Scientist: A phenylalanine sits between an aspartate and a proline in a loop of our target, a DUF4864 domain-containing protein from Rhodobacterales. The binder is a 71-residue minibinder.

The target sequence: MALCAGPAMAEPVCEMRGAEAYDVLEASKAEFLKGDFETFADKASAVMGSGRDSLDEPIAQLAGLFPEGFESCQTVLQRKEPGGMVQEVTTFNIKANDFPMSLYLAAMPIRGEWQIVHLNFDTSVTKVLDTLR

The starting binder: SISKFELEFMLSMLESSSNPLAKRAYKLLEKLKKNEEKVQKNADLIRQMIKALIKGDEEEFERIFEEIKKN

A model of the two together, with the target as the first chain:
């Protein structure tokens, strides 16, 4: 049986301009880009317990509008906070920014494991940027 | 039917777009939002209009836009 090493230092899913990739964030961004919003929700809320159900309606709307996902994405901001939280804002696009979608993700180590602890998505990048507190 | 969340999501998407057709759709839906009965009457057409915009199908968009205005 071949042992699979842990996640390799994978290339970022989106353009990141040299920012450090965090595996838990990259996994979620990959599903969002593909339009696999059910898997995105599963991965992004895997440790949040009952929070997954609150994503049912938003995810259904995304799946209905973007059944094939997006053509490109760019992580436009990454912040590393005191205390270990990493926050990212990623924009996803179809037809060269005609209909942008912005995704906010925050992750931090909890008991030695990286976990997504906050998420938000909105078509307005400004509203998503306001989540960066 | 169409939920408040779905309608607000669509409005936010249209507002964020630089597409001139999206701006026209935004104005239409913003006015329609004030009349819940008209929103629900046009729920499927609203979804079809948004999908036409996403696909870049301008002829389909115009047809649906005008149909919503008449209802």
């Amino acid at each position: 049986m071949a042992l699979c090493a842990g996640p390799a230092m994978a290339e970022p899913v989106c353009e990141m301009r040299g920012a450090e990739a965090y595996d838990v964030l990259e996994a979620s961004k990959a599903e969002f880009l593909k339009g696999d919003f059910e898997t995105f929700a599963d991965k992004a809320s895997a440790v949040m317990g009952s929070g997954r159900d609150s994503l049912d309606e938003p995810i259904a709307q995304l799946a209905g509008l973007f059944p094939e996902g997006f053509e490109s994405c760019q992580t436009v901001l990454q912040r590393k906070e005191p205390g270990g939280m990493v926050q990212e804002v990623t924009t996803f696009n179809i037809k060269a920014n005609d209909f942008p979608m912005s995704l906010y993700l925050a992750a931090m180590p909890i008991r030695g494991e990286w976990q997504i602890v906050h998420l938000n998505f909105d078509t307005s990048v400004t509203k998503v940027l306001d989540t960066l507190r | 039917s169409i939920s408040k969340f779905e309608l607000e999501f669509m409005l936010s998407m249209l507002e964020s777009s630089s597409n001139p057709l999206a701006k026209r759709a935004y104005k239409l839906l913003e006015k329609l939002k004030k009349n819940e009965e008209k929103v629900q009457k046009n729920a499927d057409l609203i979804r079809q209009m948004i999908k036409a915009l996403i696909k870049g199908d301008e002829e389909e968009f115009e047809r649906i836009f005008e149909e919503i205005k008449k209802n």

Colleague: All the structures and binding effects here are computed estimates, which only experiments could confirm.

Scientist: True or false: Ser12Leu, in the binder's first helix, would outperform the starting design.

Colleague: False, it is predicted to underperform. Neither version settles into a reliable position on the target, so contacts cannot explain why. The starting design remains the current lead.

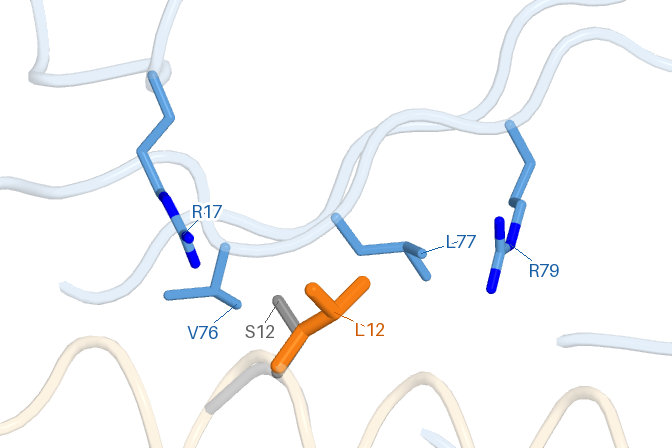
Ser12Leu, with the old binder laid onto the new pose, the old side chain gray, the new one orange, and target Arg17, Val76, Leu77 and Arg79 blue. Each close-up shows one of several predicted models, with close polar atoms joined by dashes; some don't hold up in repeat predictions, and the text doesn't count them.

Scientist: Should Glu6Asn/Lys51Arg bind worse than the current lead?

Colleague: No, it is expected to bind better, and both swaps carry forward. A credible complex now appears. In helix 1, Asn6 rests against target Gln61 and shares a backbone hydrogen bond with it. In helix 3, Arg51 hydrogen-bonds to the backbone of target Gly64 and leans on Pro67. Either swap, or both, could be responsible.

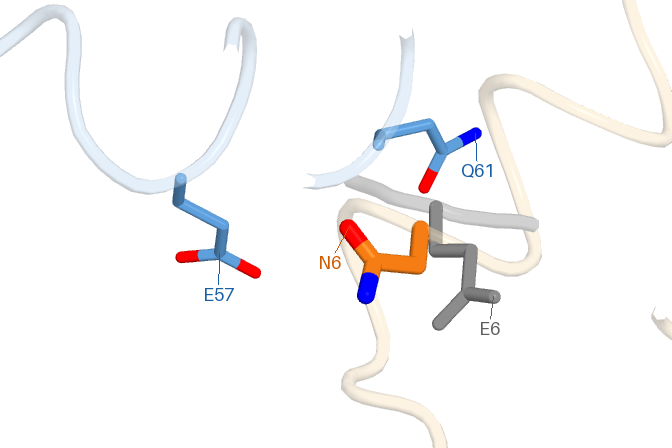
Glu6Asn, shown with target Glu57 and Gln61.

Scientist: Is Leu14Phe, in helix 1, worth pursuing?

Colleague: No, predicted binding is worse. Leu14 only grazes target Phe99, and with the larger ring the binder's placement becomes uncertain. That faint contact does little to explain the loss.

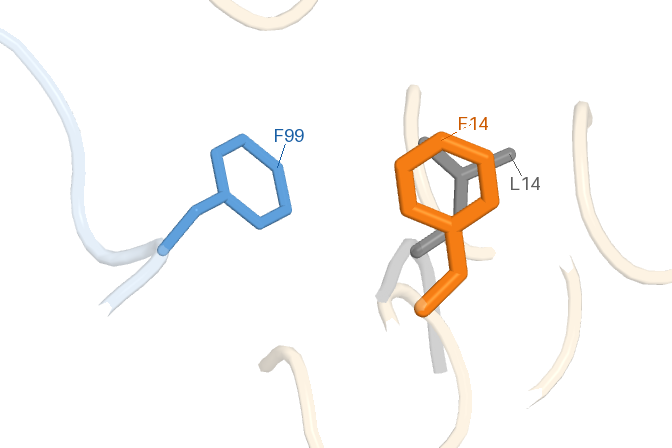
Leu14Phe, shown with target Phe99.

Scientist: True or false: Ser12Lys/Met13Val would beat the current lead.

Colleague: True, by a large predicted margin, so both are kept. Ser12 only brushes target Asp122, Thr123 and Lys127. Lys12 forms a salt bridge with Asp122 and a backbone hydrogen bond with Thr123, despite the like charge of Lys127 nearby. Val13 retains methionine's contacts with target Leu65 and Phe99 but releases Thr123. Elsewhere, binder Ser16 gains target Pro100, while binder Phe5 and Ala22 lose target Pro58 and Phe99, respectively. The charge pair plausibly helps, though this design cannot separate the swaps.

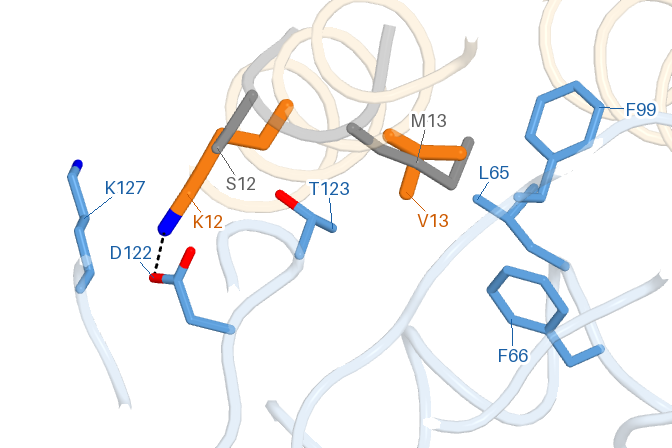
Ser12Lys/Met13Val, with target Leu65, Phe66, Phe99, Asp122, Thr123 and Lys127.

Scientist: Would Leu53His, in helix 3, weaken binding?

Colleague: Yes, greatly, according to the prediction. Leu53 lies against target Phe99 and makes a backbone hydrogen bond with Asn97. With histidine, no dependable complex emerges. A more polar side chain may be a poor partner for that aromatic ring.

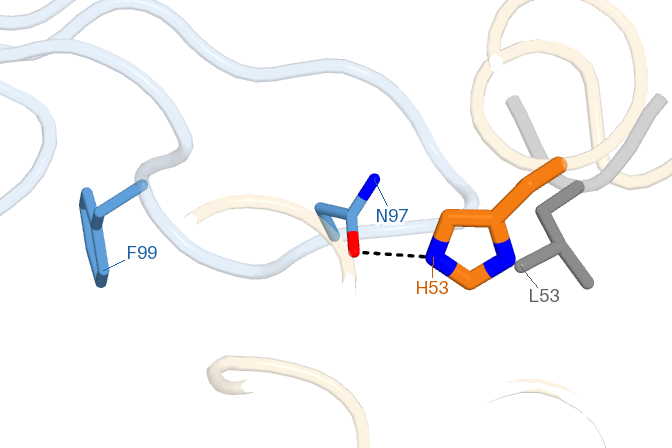
Leu53His, shown with target Asn97 and Phe99.

Scientist: Is Lys12Tyr worth taking further?

Colleague: No, its computed binding is far worse. Tyrosine touches target Asp122 and hydrogen-bonds to both it and Lys127, but the salt bridge and the backbone bond to Thr123 are gone. This suggests that a positive charge facing Asp122 is worth more than neutral hydrogen bonds, even at the price of some repulsion from Lys127.

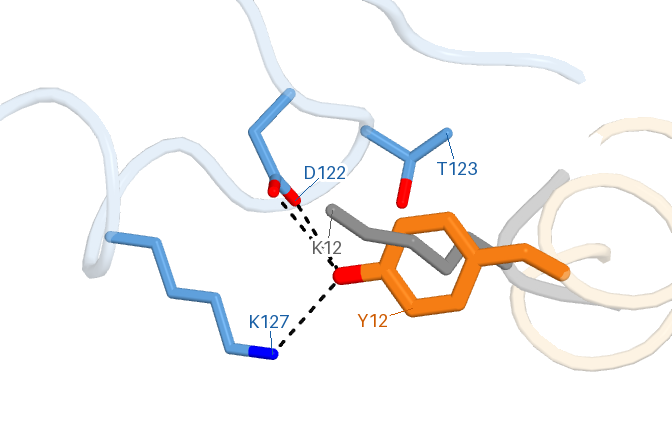
Lys12Tyr, with target Asp122, Thr123 and Lys127.

Scientist: True or false: Val13Leu/Leu53Tyr would improve on the current lead.

Colleague: False, it is modelled to bind worse, and the binder shifts. Position 13 trades target Leu65 and Phe99 for Phe66 and Pro100. Position 53 leaves target Asn97 and Phe99 to contact Ile94 and Ala96 and hydrogen-bond to Asp98. Binder Ser17 and Asn19 gain hydrogen bonds to that target loop, but binder Ser16, Ser17 and Ser18 lose contacts with it. The larger side chains may push the interface out of register.

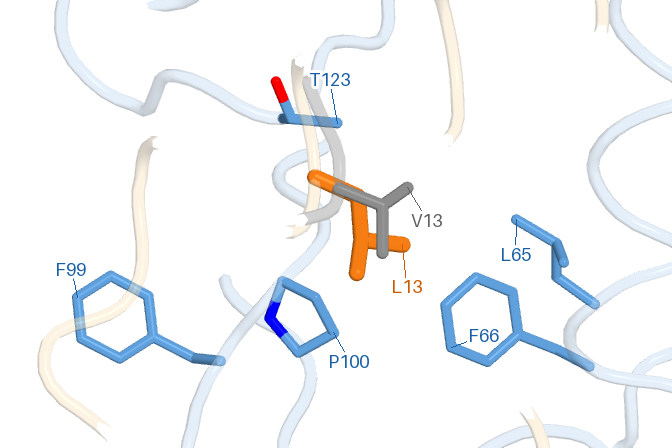
Val13Leu, with target Leu65, Phe66, Phe99, Pro100 and Thr123.

Scientist: Should we expect weaker binding from Phe9Ile?

Colleague: Yes, it is predicted to be far weaker. From helix 1, Phe9 nestles among target Gln61, Leu62, Leu65 and Met101. The isoleucine version finds no convincing placement. Isoleucine is also hydrophobic, so the ring's size and flat shape probably matter.

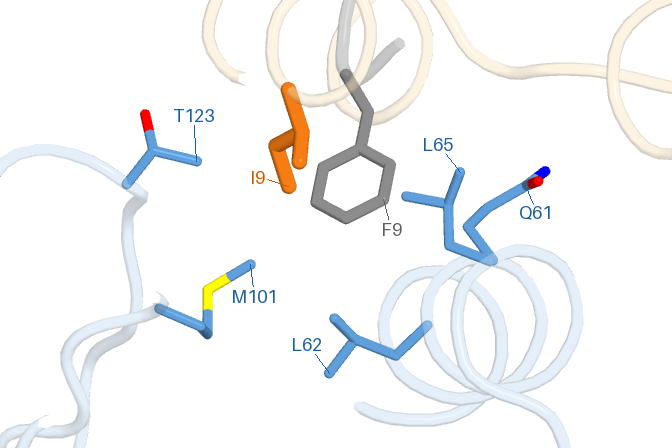
Phe9Ile, with target Gln61, Leu62, Leu65, Met101 and Thr123.

Scientist: Does Phe9Ala/Asn19Arg merit keeping?

Colleague: No, expected binding is much worse, and the bound arrangement is uncertain. Alanine's methyl group cannot span the patch that Phe9 covers, while Asn19, in a binder loop, has no lasting target contact to lose. Given the isoleucine result, I suspect the missing ring, but arginine may contribute.

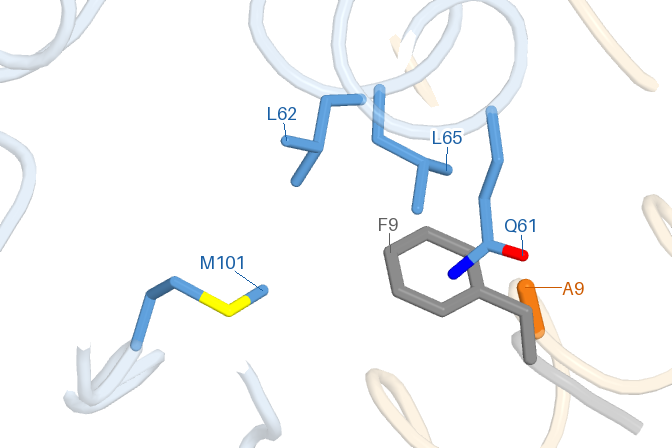
Phe9Ala, with target Gln61, Leu62, Leu65 and Met101.

Scientist: True or false: Val13Leu/Ser17Phe would outperform the current lead.

Colleague: False, it falls far behind in the prediction. Leu13 again leaves target Leu65 and Phe99, now for Phe66, Pro100 and Thr123. In the binder's loop, Ser17 hydrogen-bonds to the backbone of target Asn97 and touches Phe99, whereas Phe17 lies on Ile94 and Pro100. Binder Phe9 gains target Thr123, but binder Ser16 loses Pro100 and binder Ile54 loses Phe99. Disengaging from target Phe99 looks costly, whichever swap causes it.

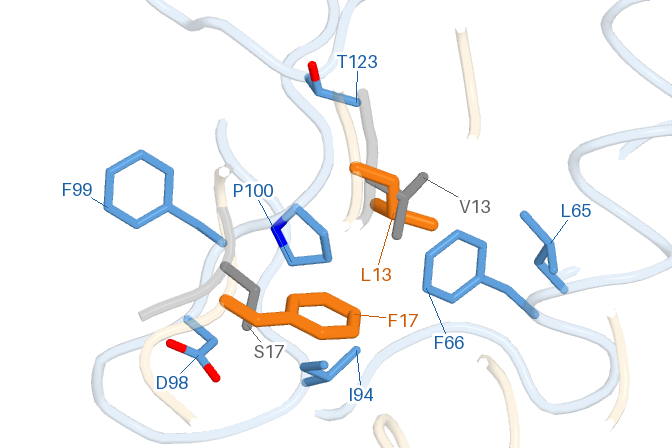
Val13Leu/Ser17Phe, with target Leu65, Phe66, Ile94, Asp98, Phe99, Pro100 and Thr123.

Scientist: Would Leu53Glu/Ile54Val bind less well?

Colleague: Yes, far less well by the computed estimate, with no trustworthy pose. Leu53 and Ile54 both touch target Phe99 and make backbone hydrogen bonds with Asn97, and Ile54 also reaches target Leu65 and Phe66. Glutamate brings a charge to this greasy surface, and valine shortens the reach. Either could hurt.

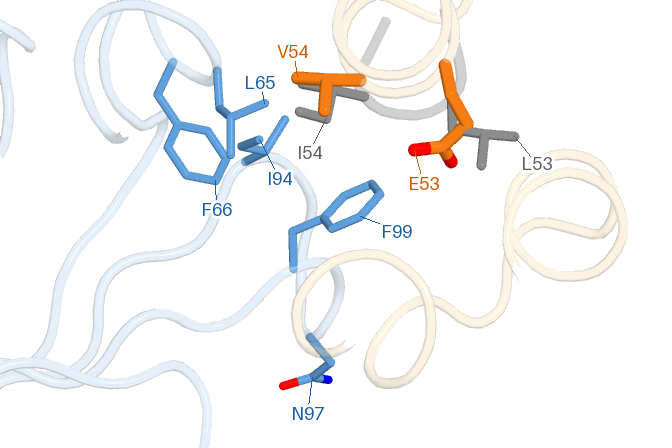
Leu53Glu/Ile54Val, with target Leu65, Phe66, Ile94, Asn97 and Phe99.

Scientist: Is Phe9Leu/Ser16Thr worth pursuing?

Colleague: No, modelled binding is worse. Leu9 holds on to target Gln61, Leu62 and Leu65 but misses Met101. Further along helix 1, Thr16 keeps target Thr123 but loses Pro100, and binder Val13 slips off target Leu65. Leucine seems a partial substitute for the ring, although its effect is entangled with threonine's.

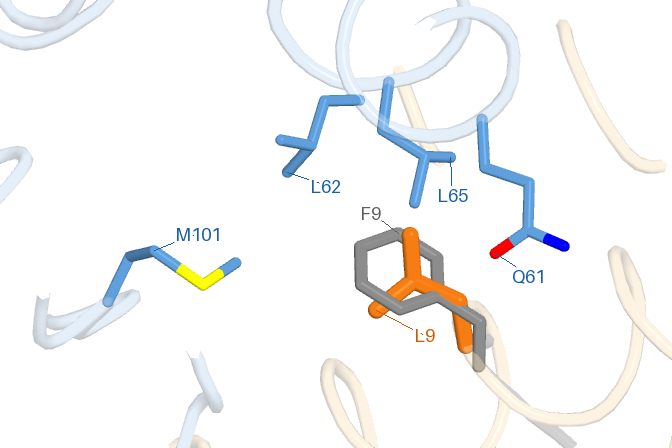
Phe9Leu, with target Gln61, Leu62, Leu65 and Met101.

Scientist: True or false: Ile54Trp would bind better than the current lead.

Colleague: False, it is predicted to bind far worse. Isoleucine fits against target Leu65, Phe66 and Phe99, while tryptophan leaves the binder without a clear docking position. Its double ring is probably too bulky for that space.

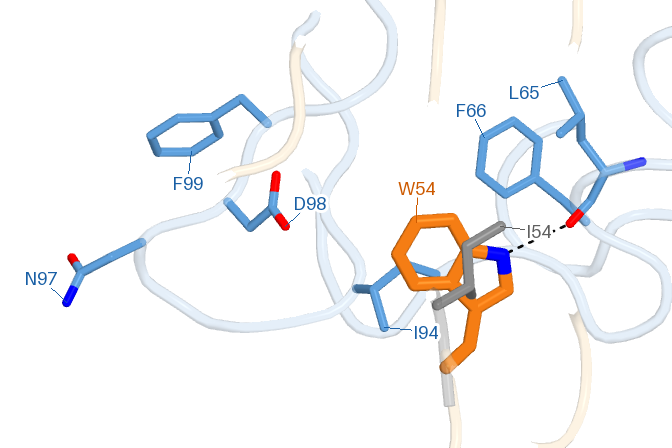
Ile54Trp, with target Leu65, Phe66, Ile94, Asn97, Asp98 and Phe99.

Scientist: Should Phe5His, early in helix 1, bind worse?

Colleague: No, it is expected to bind better, and it becomes the current lead. Phe5 merely skims target Gln61, whereas His5 makes a backbone hydrogen bond with it. A hydrogen bond to target Asp98 also passes from binder Ser18 to Ser17, and binder Asn6 eases away from Gln61. A smaller, polar ring may suit this polar edge, though the benefit could be indirect.

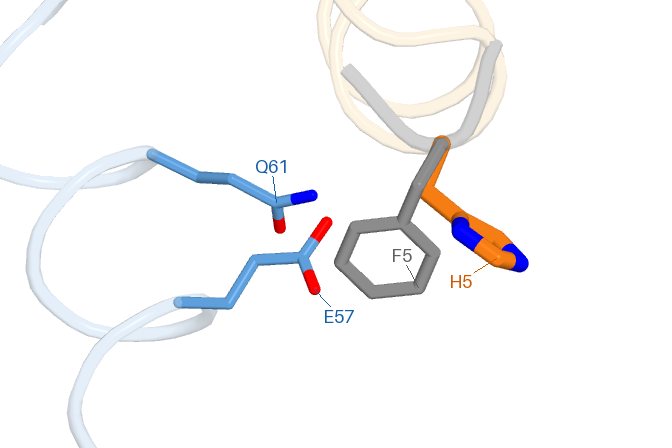
Phe5His, shown with target Glu57 and Gln61.

Scientist: Is Asn6Leu a swap to keep?

Colleague: No, predicted binding drops. Leucine sits more fully against target Gln61 than asparagine does. However, binder Ser17 loses its hydrogen bond to target Asp98, and binder Ser18 exchanges its backbone bond to that aspartate for another hydrogen bond. The loop's rearrangement may outweigh the extra contact.

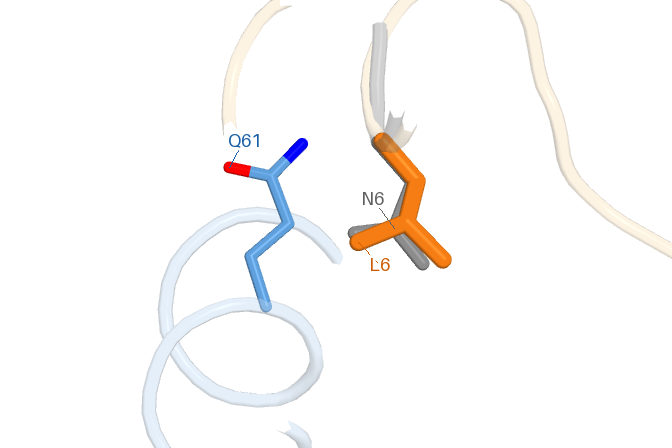
Asn6Leu, shown with target Gln61.

Scientist: True or false: Ser16Gln would outperform the current lead.

Colleague: False, it is computed to bind worse. Glutamine keeps serine's contact with target Pro100 and adds Thr123, but binder Ile54 loses target Ile94. Perhaps the longer side chain disturbs how helix 3 is seated.

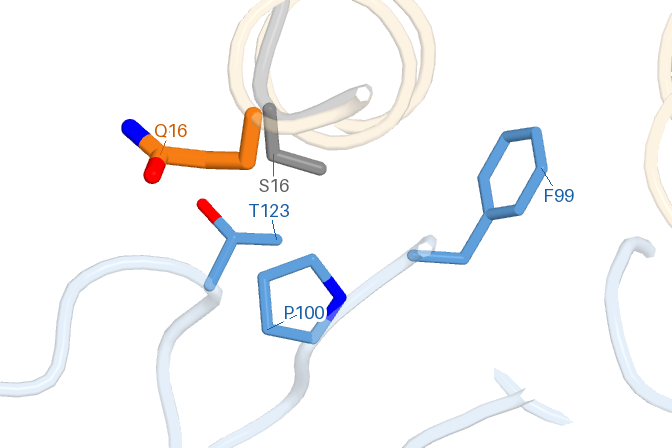
Ser16Gln, with target Phe99, Pro100 and Thr123.

Scientist: Which design comes out best overall?

Colleague: The one carrying Phe5His/Glu6Asn/Ser12Lys/Met13Val/Lys51Arg. It is predicted to bind far better than the start, with a confidently modelled interface.

Its sequence: SISKHNLEFMLKVLESSSNPLAKRAYKLLEKLKKNEEKVQKNADLIRQMIRALIKGDEEEFERIFEEIKKN

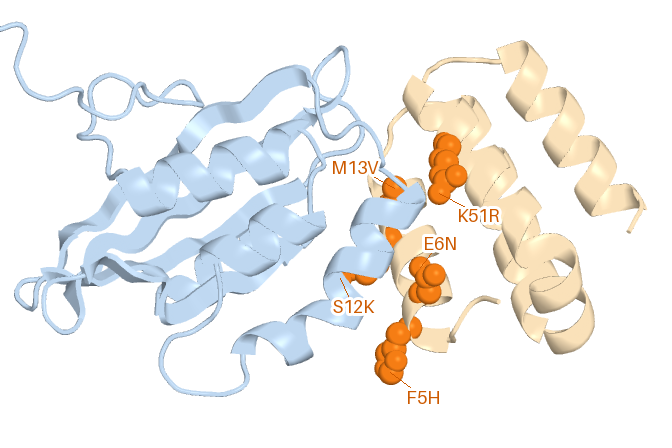
The whole final complex, with the target pale blue, the binder pale orange and side chains that differ from the start as orange spheres.

Scientist: So what does this target want from a binder?

Colleague: The predictions favor closely fitted hydrophobic side chains over target Leu65, Phe66 and Phe99. On the binder, that means a phenylalanine at 9 that also reaches target Met101, a compact valine at 13 and isoleucine at 54, supported by Met10 and Ile50, with leucine retained at 53. The case for valine rests only on paired swaps.

Around that core, they favor polar partners: a positive Lys12 for target Asp122, His5 for target Gln61, and small serines at 16 to 18 along the target's Asp98 to Pro100 loop. Arg51, which arrives together with Asn6, supplies a hydrogen bond to the backbone of target Gly64.

They argue against losing the ring at 9 or the charge at 12, putting polar groups at 53, and adding bulk at 14, 16 or 54, and possibly at 13 and 17. A larger side chain can gain a local contact while the modelled fit as a whole gets worse.